# A nanobody against the Streptomyces bleomycin resistance protein

A tryptophan on a strand of the Streptomyces bleomycin resistance protein is the landmark of this site, and the starting nanobody meets it with both CDR1 and CDR3. Every binding verdict here is computed from predicted structures, and nothing is measured.

Target sequence: MTPDFHRTVPVFRIFDVAKAHEFYLDYLGCTVDWEHRFEPGMPLYTQVSRGDLVLHLSEHHGDATPGSAVYTELSGVRALHAELAGKNYPYLRPGLEQDEIGTSFTLTDPFGNRLRFNEPGAAAQPSDGAPATGTCG

Starting nanobody: QVQLQESGGGLVQPGGSLRLSCAASGDVYSIAVVGWYRQSPGKQRELVATILPFGTTDHVYSVKGRFTISRENAKNAWYLQMNSLKPEDTGVYYCHALTSGGEESWGQGTQVTVSS

The predicted pose of the binder on its target:
């Protein structure tokens, strides 16, 4: 039987729901898919998403350690960066980085969790395939 | 989509035990949070117990020490072991799931009656 992986969902430790909503919803543009709290005042466990970016955010001390990181590949990283730069979020304004891996930037949430967004570089694919045969371009 | 089906309810005397089962089918890999709810006649449905993706469980105070939620991943099944049953535990018990697609799923319910 070959393993059949279906979904990987990063879990981030959070300590303040209002600050988490400010960062993930108002700034990063995620929506809340659901929230779970066993009773009022107990720790939150919630799913937020934007497109295929799906995250769990947990106030439970055993679910995750603060300072976790995720790496996400996407199309349109410059558009996302420009969108975020147009918002008035009071903390950091991340810079775009471009190298042989691609174009990327990193966000840090209020709890030290990091999200690195990268759009892979197109040059890494065609450098091998046709240097002599289709050298136009 | 996820479909949930409960079983294991019935009539039991005070002090007795029952084990409820919730079997999931469909997109079972999307299931994140599972809970058991109950509803007495004429009352609102109340949360009884939950289990989170990493195994953290919670139980409402009135059943703590008597009920235990658990899961069996190989069968895509969740259980509510109910010991030391009391007449106030009577009601319809529902399995509930929160999924990564953002939808809730509910089972049809199973009747638990604790009576002489």

Numbering is sequential along each chain. That tryptophan, W34, shares an aromatic-rich surface with the target's H36, F38 and Y45. The binder's CDR2 covers much of it and reaches target V11, H60 and D63, while framework residues lean on F38. All changes are to the binder, each on the best design so far.

## Step 1: L52P

L52 in CDR2 lies against target Y45 and H60. With proline there, the predicted complex appears far less stable than the starting one, and no reliable pose emerges. Proline probably removes leucine's packing while constraining the loop. Leucine stays.

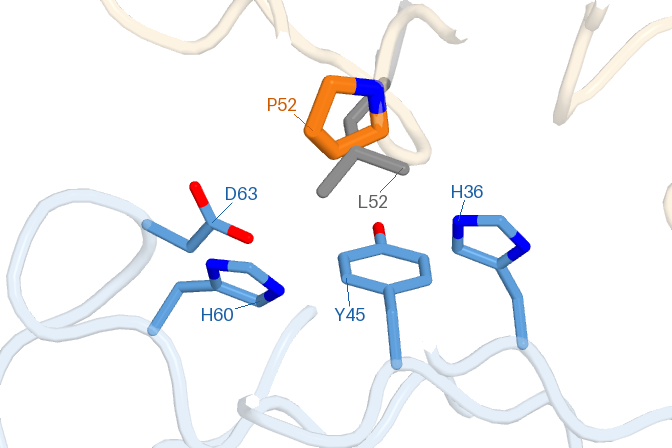
L52P is laid onto the earlier pose, with the old side chain gray, the new one orange, and target H36, Y45, H60 and D63 blue. These views use one predicted model apiece and draw its polar contacts as dashes; some don't hold up in repeat predictions, and the text doesn't count them.

## Step 2: T99K

T99 in CDR3, which has a backbone hydrogen bond with target W34, becomes lysine. The outcome is a steep decline in predicted binding, and the binder cannot be placed with confidence. A backbone bond need not depend on the side chain, so the contacts leave this unexplained. Threonine stays.

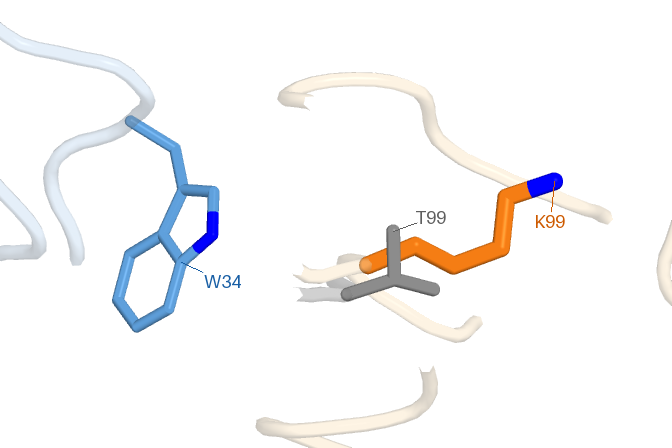
T99K is shown beside target W34.

## Step 3: L52D

Aspartate now replaces the leucine against target Y45 and H60. The model expects binding to fall sharply, and again finds no convincing pose. Burying a charge is costly, and together with proline this suggests that the position needs leucine's nonpolar bulk. The change is dropped.

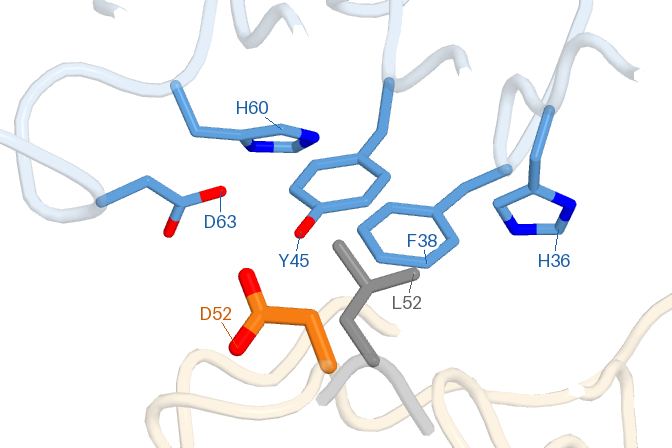
L52D is shown among target H36, F38, Y45, H60 and D63.

## Step 4: F54L

F54 in CDR2 touches target V11 and D63. Carrying leucine instead, the modelled complex appears more stable, and this becomes the best design so far. Leucine keeps both partners, although binder S100 loses a hydrogen bond to target R7. An aliphatic side chain may fit beside V11 more easily than a rigid ring.

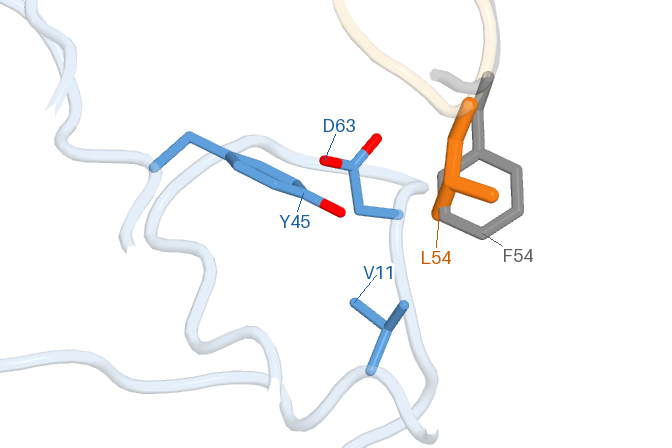
F54L is shown with target V11, Y45 and D63.

## Step 5: A32V

A32 in CDR1, resting on target W34, becomes valine. Predicted binding is essentially unchanged, so alanine stays. Valine still meets W34, but neighbouring binder V33 loses its contact with the ring, so one bit of packing may simply replace another.

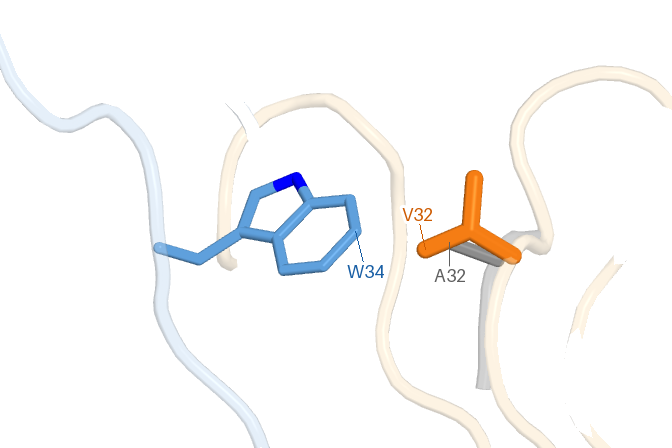
A32V is shown against target W34.

## Step 6: D58F

Phenylalanine replaces D58, a CDR2 residue lying against target F38. The model expects binding to fall a long way, and aspartate stays. The new ring reaches target F38, E39 and M42, and binder L52 also gains F38. However, binder V60 comes off F38 and T56 off target H60, so the bulk probably disturbs a better arrangement.

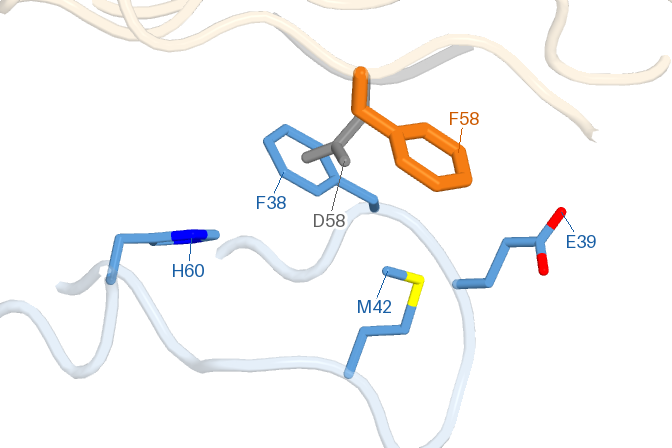
D58F is shown with target F38, E39, M42 and H60.

## Step 7: S100A

S100 in CDR3 now has backbone hydrogen bonds with target W34 and Q47. With alanine, the computed complex appears about as stable as the best design so far. Both bonds survive, suggesting that the hydroxyl contributes little. Serine is retained.

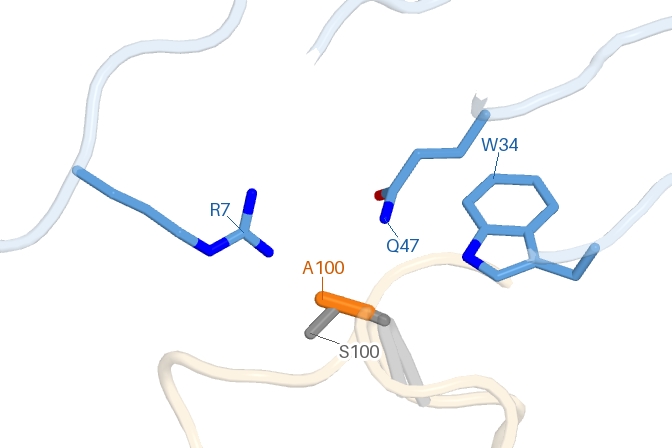
S100A is shown with target R7, W34 and Q47.

## Step 8: L54V

L54, against target V11 and D63, is shortened to valine. There is no real change in predicted binding, and leucine stays. Valine holds the same partners, and binder P53 picks up target H56. The position seems to accept aliphatic side chains of different lengths.

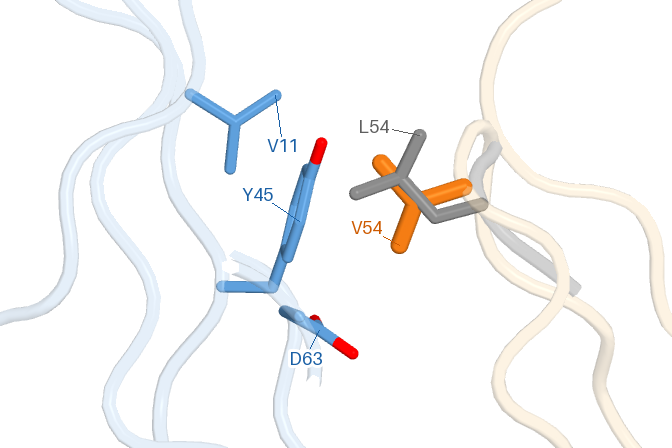
L54V is shown with target V11, Y45 and D63.

## Step 9: L54Y

The same leucine on target V11 and D63 becomes tyrosine. Binding is expected to fall sharply, so the change is dropped. Tyrosine keeps D63 but loses V11. As with the original phenylalanine, a ring seems an awkward fit, and the added hydroxyl may push it off the nonpolar contact.

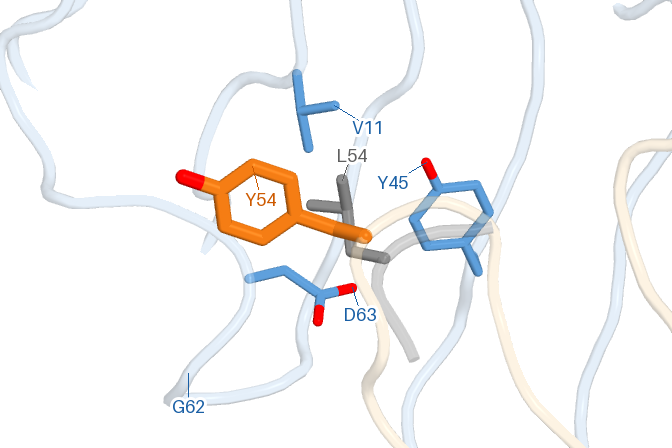
L54Y is shown with target V11, Y45, G62 and D63.

## Step 10: S100R and G102S

In CDR3, S100 has backbone bonds with target W34 and Q47, while G102 only grazes W34. Carrying S100R and G102S, the predicted complex appears far less stable, and neither is kept. Arginine reaches target V9 and retains the Q47 bond but loses the one to W34, while S102 touches and hydrogen-bonds to target D33. Losing the W34 bond may matter, though either change could be responsible.

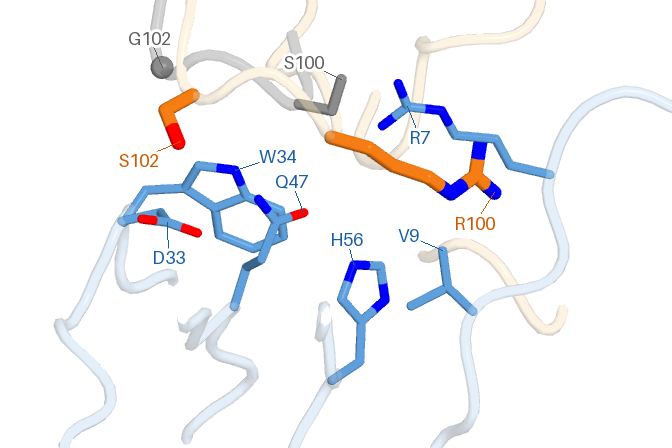
S100R and G102S are shown with target R7, V9, D33, W34, Q47 and H56.

## Step 11: D58G

D58, against target F38, is cut back to glycine. The result is a decline in predicted binding, and aspartate stays. Glycine hardly reaches F38, and a new hydrogen bond from binder T50 to target H36 does not make up the difference. Since phenylalanine also fares poorly, a modest side chain seems to suit this space.

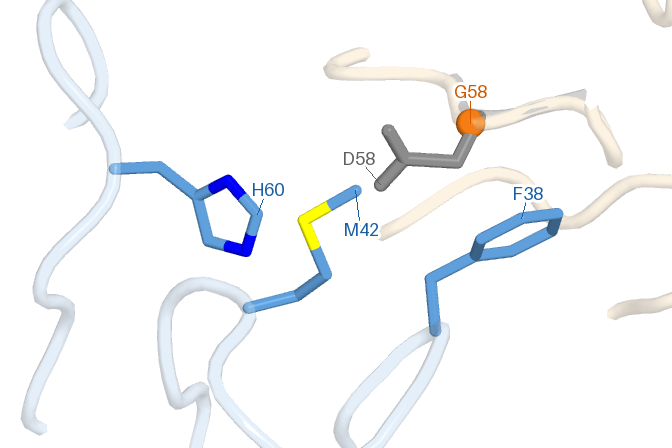
D58G is shown with target F38, M42 and H60.

## Step 12: A32I

Isoleucine replaces the alanine on target W34. The model expects binding to fall steeply, so this is not carried forward. I32 still touches W34, but the pose shifts: binder V33 gains target F38, and framework L47 engages E39. Meanwhile binder Y29, V33 and T50 lose target H6, W34 and H36 respectively. Isoleucine probably exceeds the room that valine can still occupy.

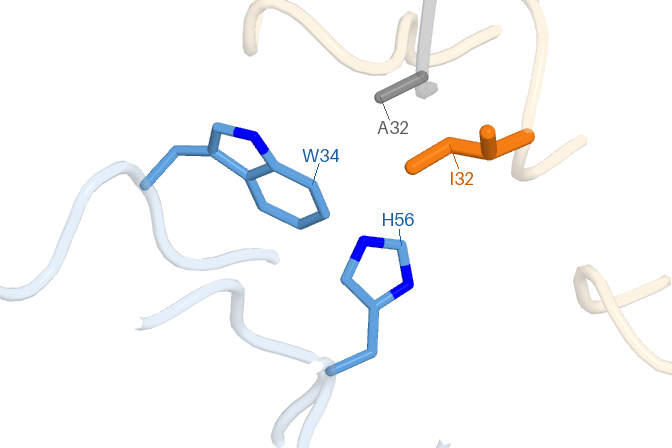
A32I is shown with target W34 and H56.

## Step 13: V33I

V33 in CDR1 contacts target W34 and H36. With isoleucine, the modelled complex appears more stable, and V33I joins F54L in the best design so far. The partners are unchanged, so the extra carbon probably fills the space by these rings more snugly.

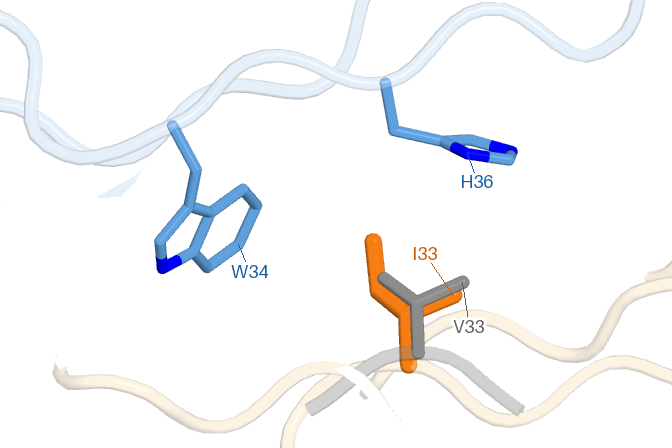
V33I is shown with target W34 and H36.

## Step 14: I33F

That isoleucine against target W34 and H36 is enlarged to phenylalanine. The outcome is a large decline in predicted binding, with no trustworthy pose. A space that suits isoleucine better than valine is presumably still too tight for a ring. Isoleucine stays.

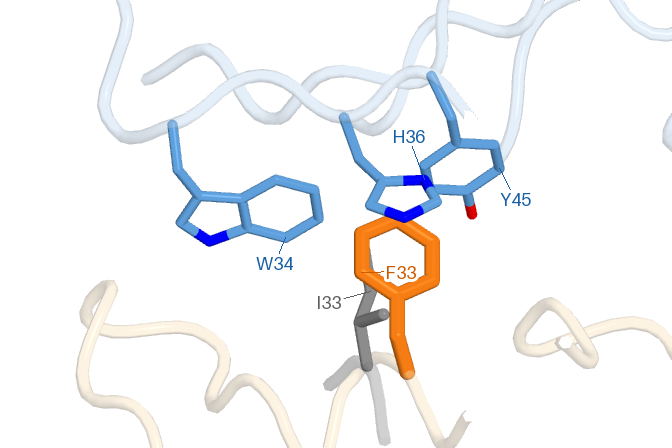
I33F is shown with target W34, H36 and Y45.

## Step 15: A32V and L54M

A32 rests on target W34, and L54 on V11 and D63. For A32V with L54M, the model expects binding to rise, and both are carried forward. Each new residue keeps its predecessor's partners. Flexible methionine may settle better against V11, or valine, neutral earlier, may help now that binder I33 is beside it. Neither change is isolated in this background, so the credit belongs to the pair.

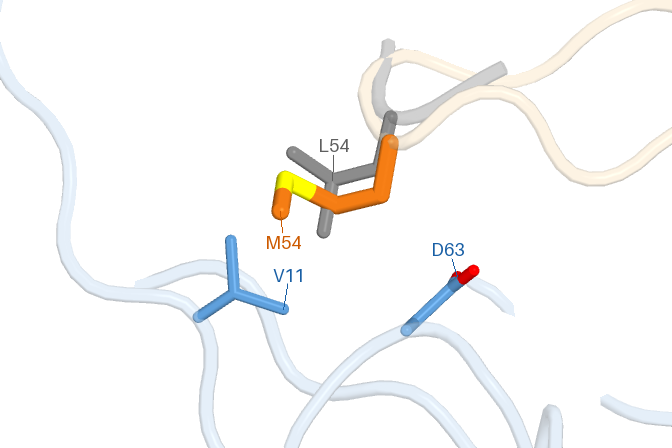
L54M is shown with target V11 and D63.

## Step 16: S100T

S100 still has its backbone bonds with target W34 and Q47. Carrying threonine, the predicted complex appears about as stable as the best design so far, and serine stays. Threonine keeps those bonds, touches target R7 and adds a hydrogen bond to Q47. As with alanine, the backbone seems to matter more than the choice of small side chain.

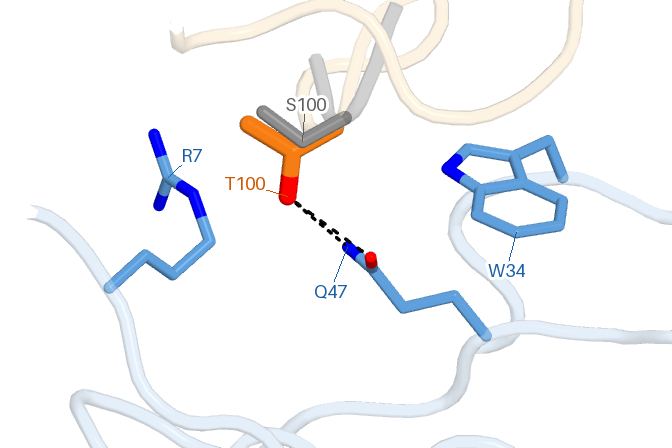
S100T is shown with target R7, W34 and Q47.

## What this target wants

The best design overall comes from step 15. It differs from the start by A32V, V33I and F54M, and is predicted to bind far better, with a confidently modelled interface.

Final nanobody: QVQLQESGGGLVQPGGSLRLSCAASGDVYSIVIVGWYRQSPGKQRELVATILPMGTTDHVYSVKGRFTISRENAKNAWYLQMNSLKPEDTGVYYCHALTSGGEESWGQGTQVTVSS

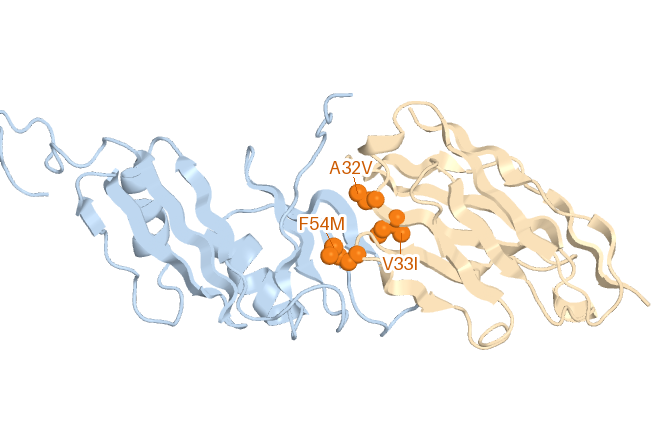
The final complex shows the target in pale blue and the binder in pale orange, with side chains that differ from the start as orange spheres.

The predictions favor closely fitted aliphatic side chains against the target's rings. In the binder, that means alanine or valine at 32 on W34, isoleucine at 33 on W34 and H36, and leucine at 52 among H36, Y45 and H60. Position 54, against target V11 and D63, does well with leucine or valine, or with methionine alongside V32. The predictions also favor keeping binder D58 on target F38, and T99 with a small residue at 100 for the backbone bonds to W34 and Q47.

They argue against isoleucine at 32, aromatic rings at 33, 54 and 58, proline or aspartate at 52, glycine at 58, lysine at 99, and S100R combined with G102S. On this surface, the modelled gains come from refining existing contacts, while reaching additional target residues brings no benefit by itself.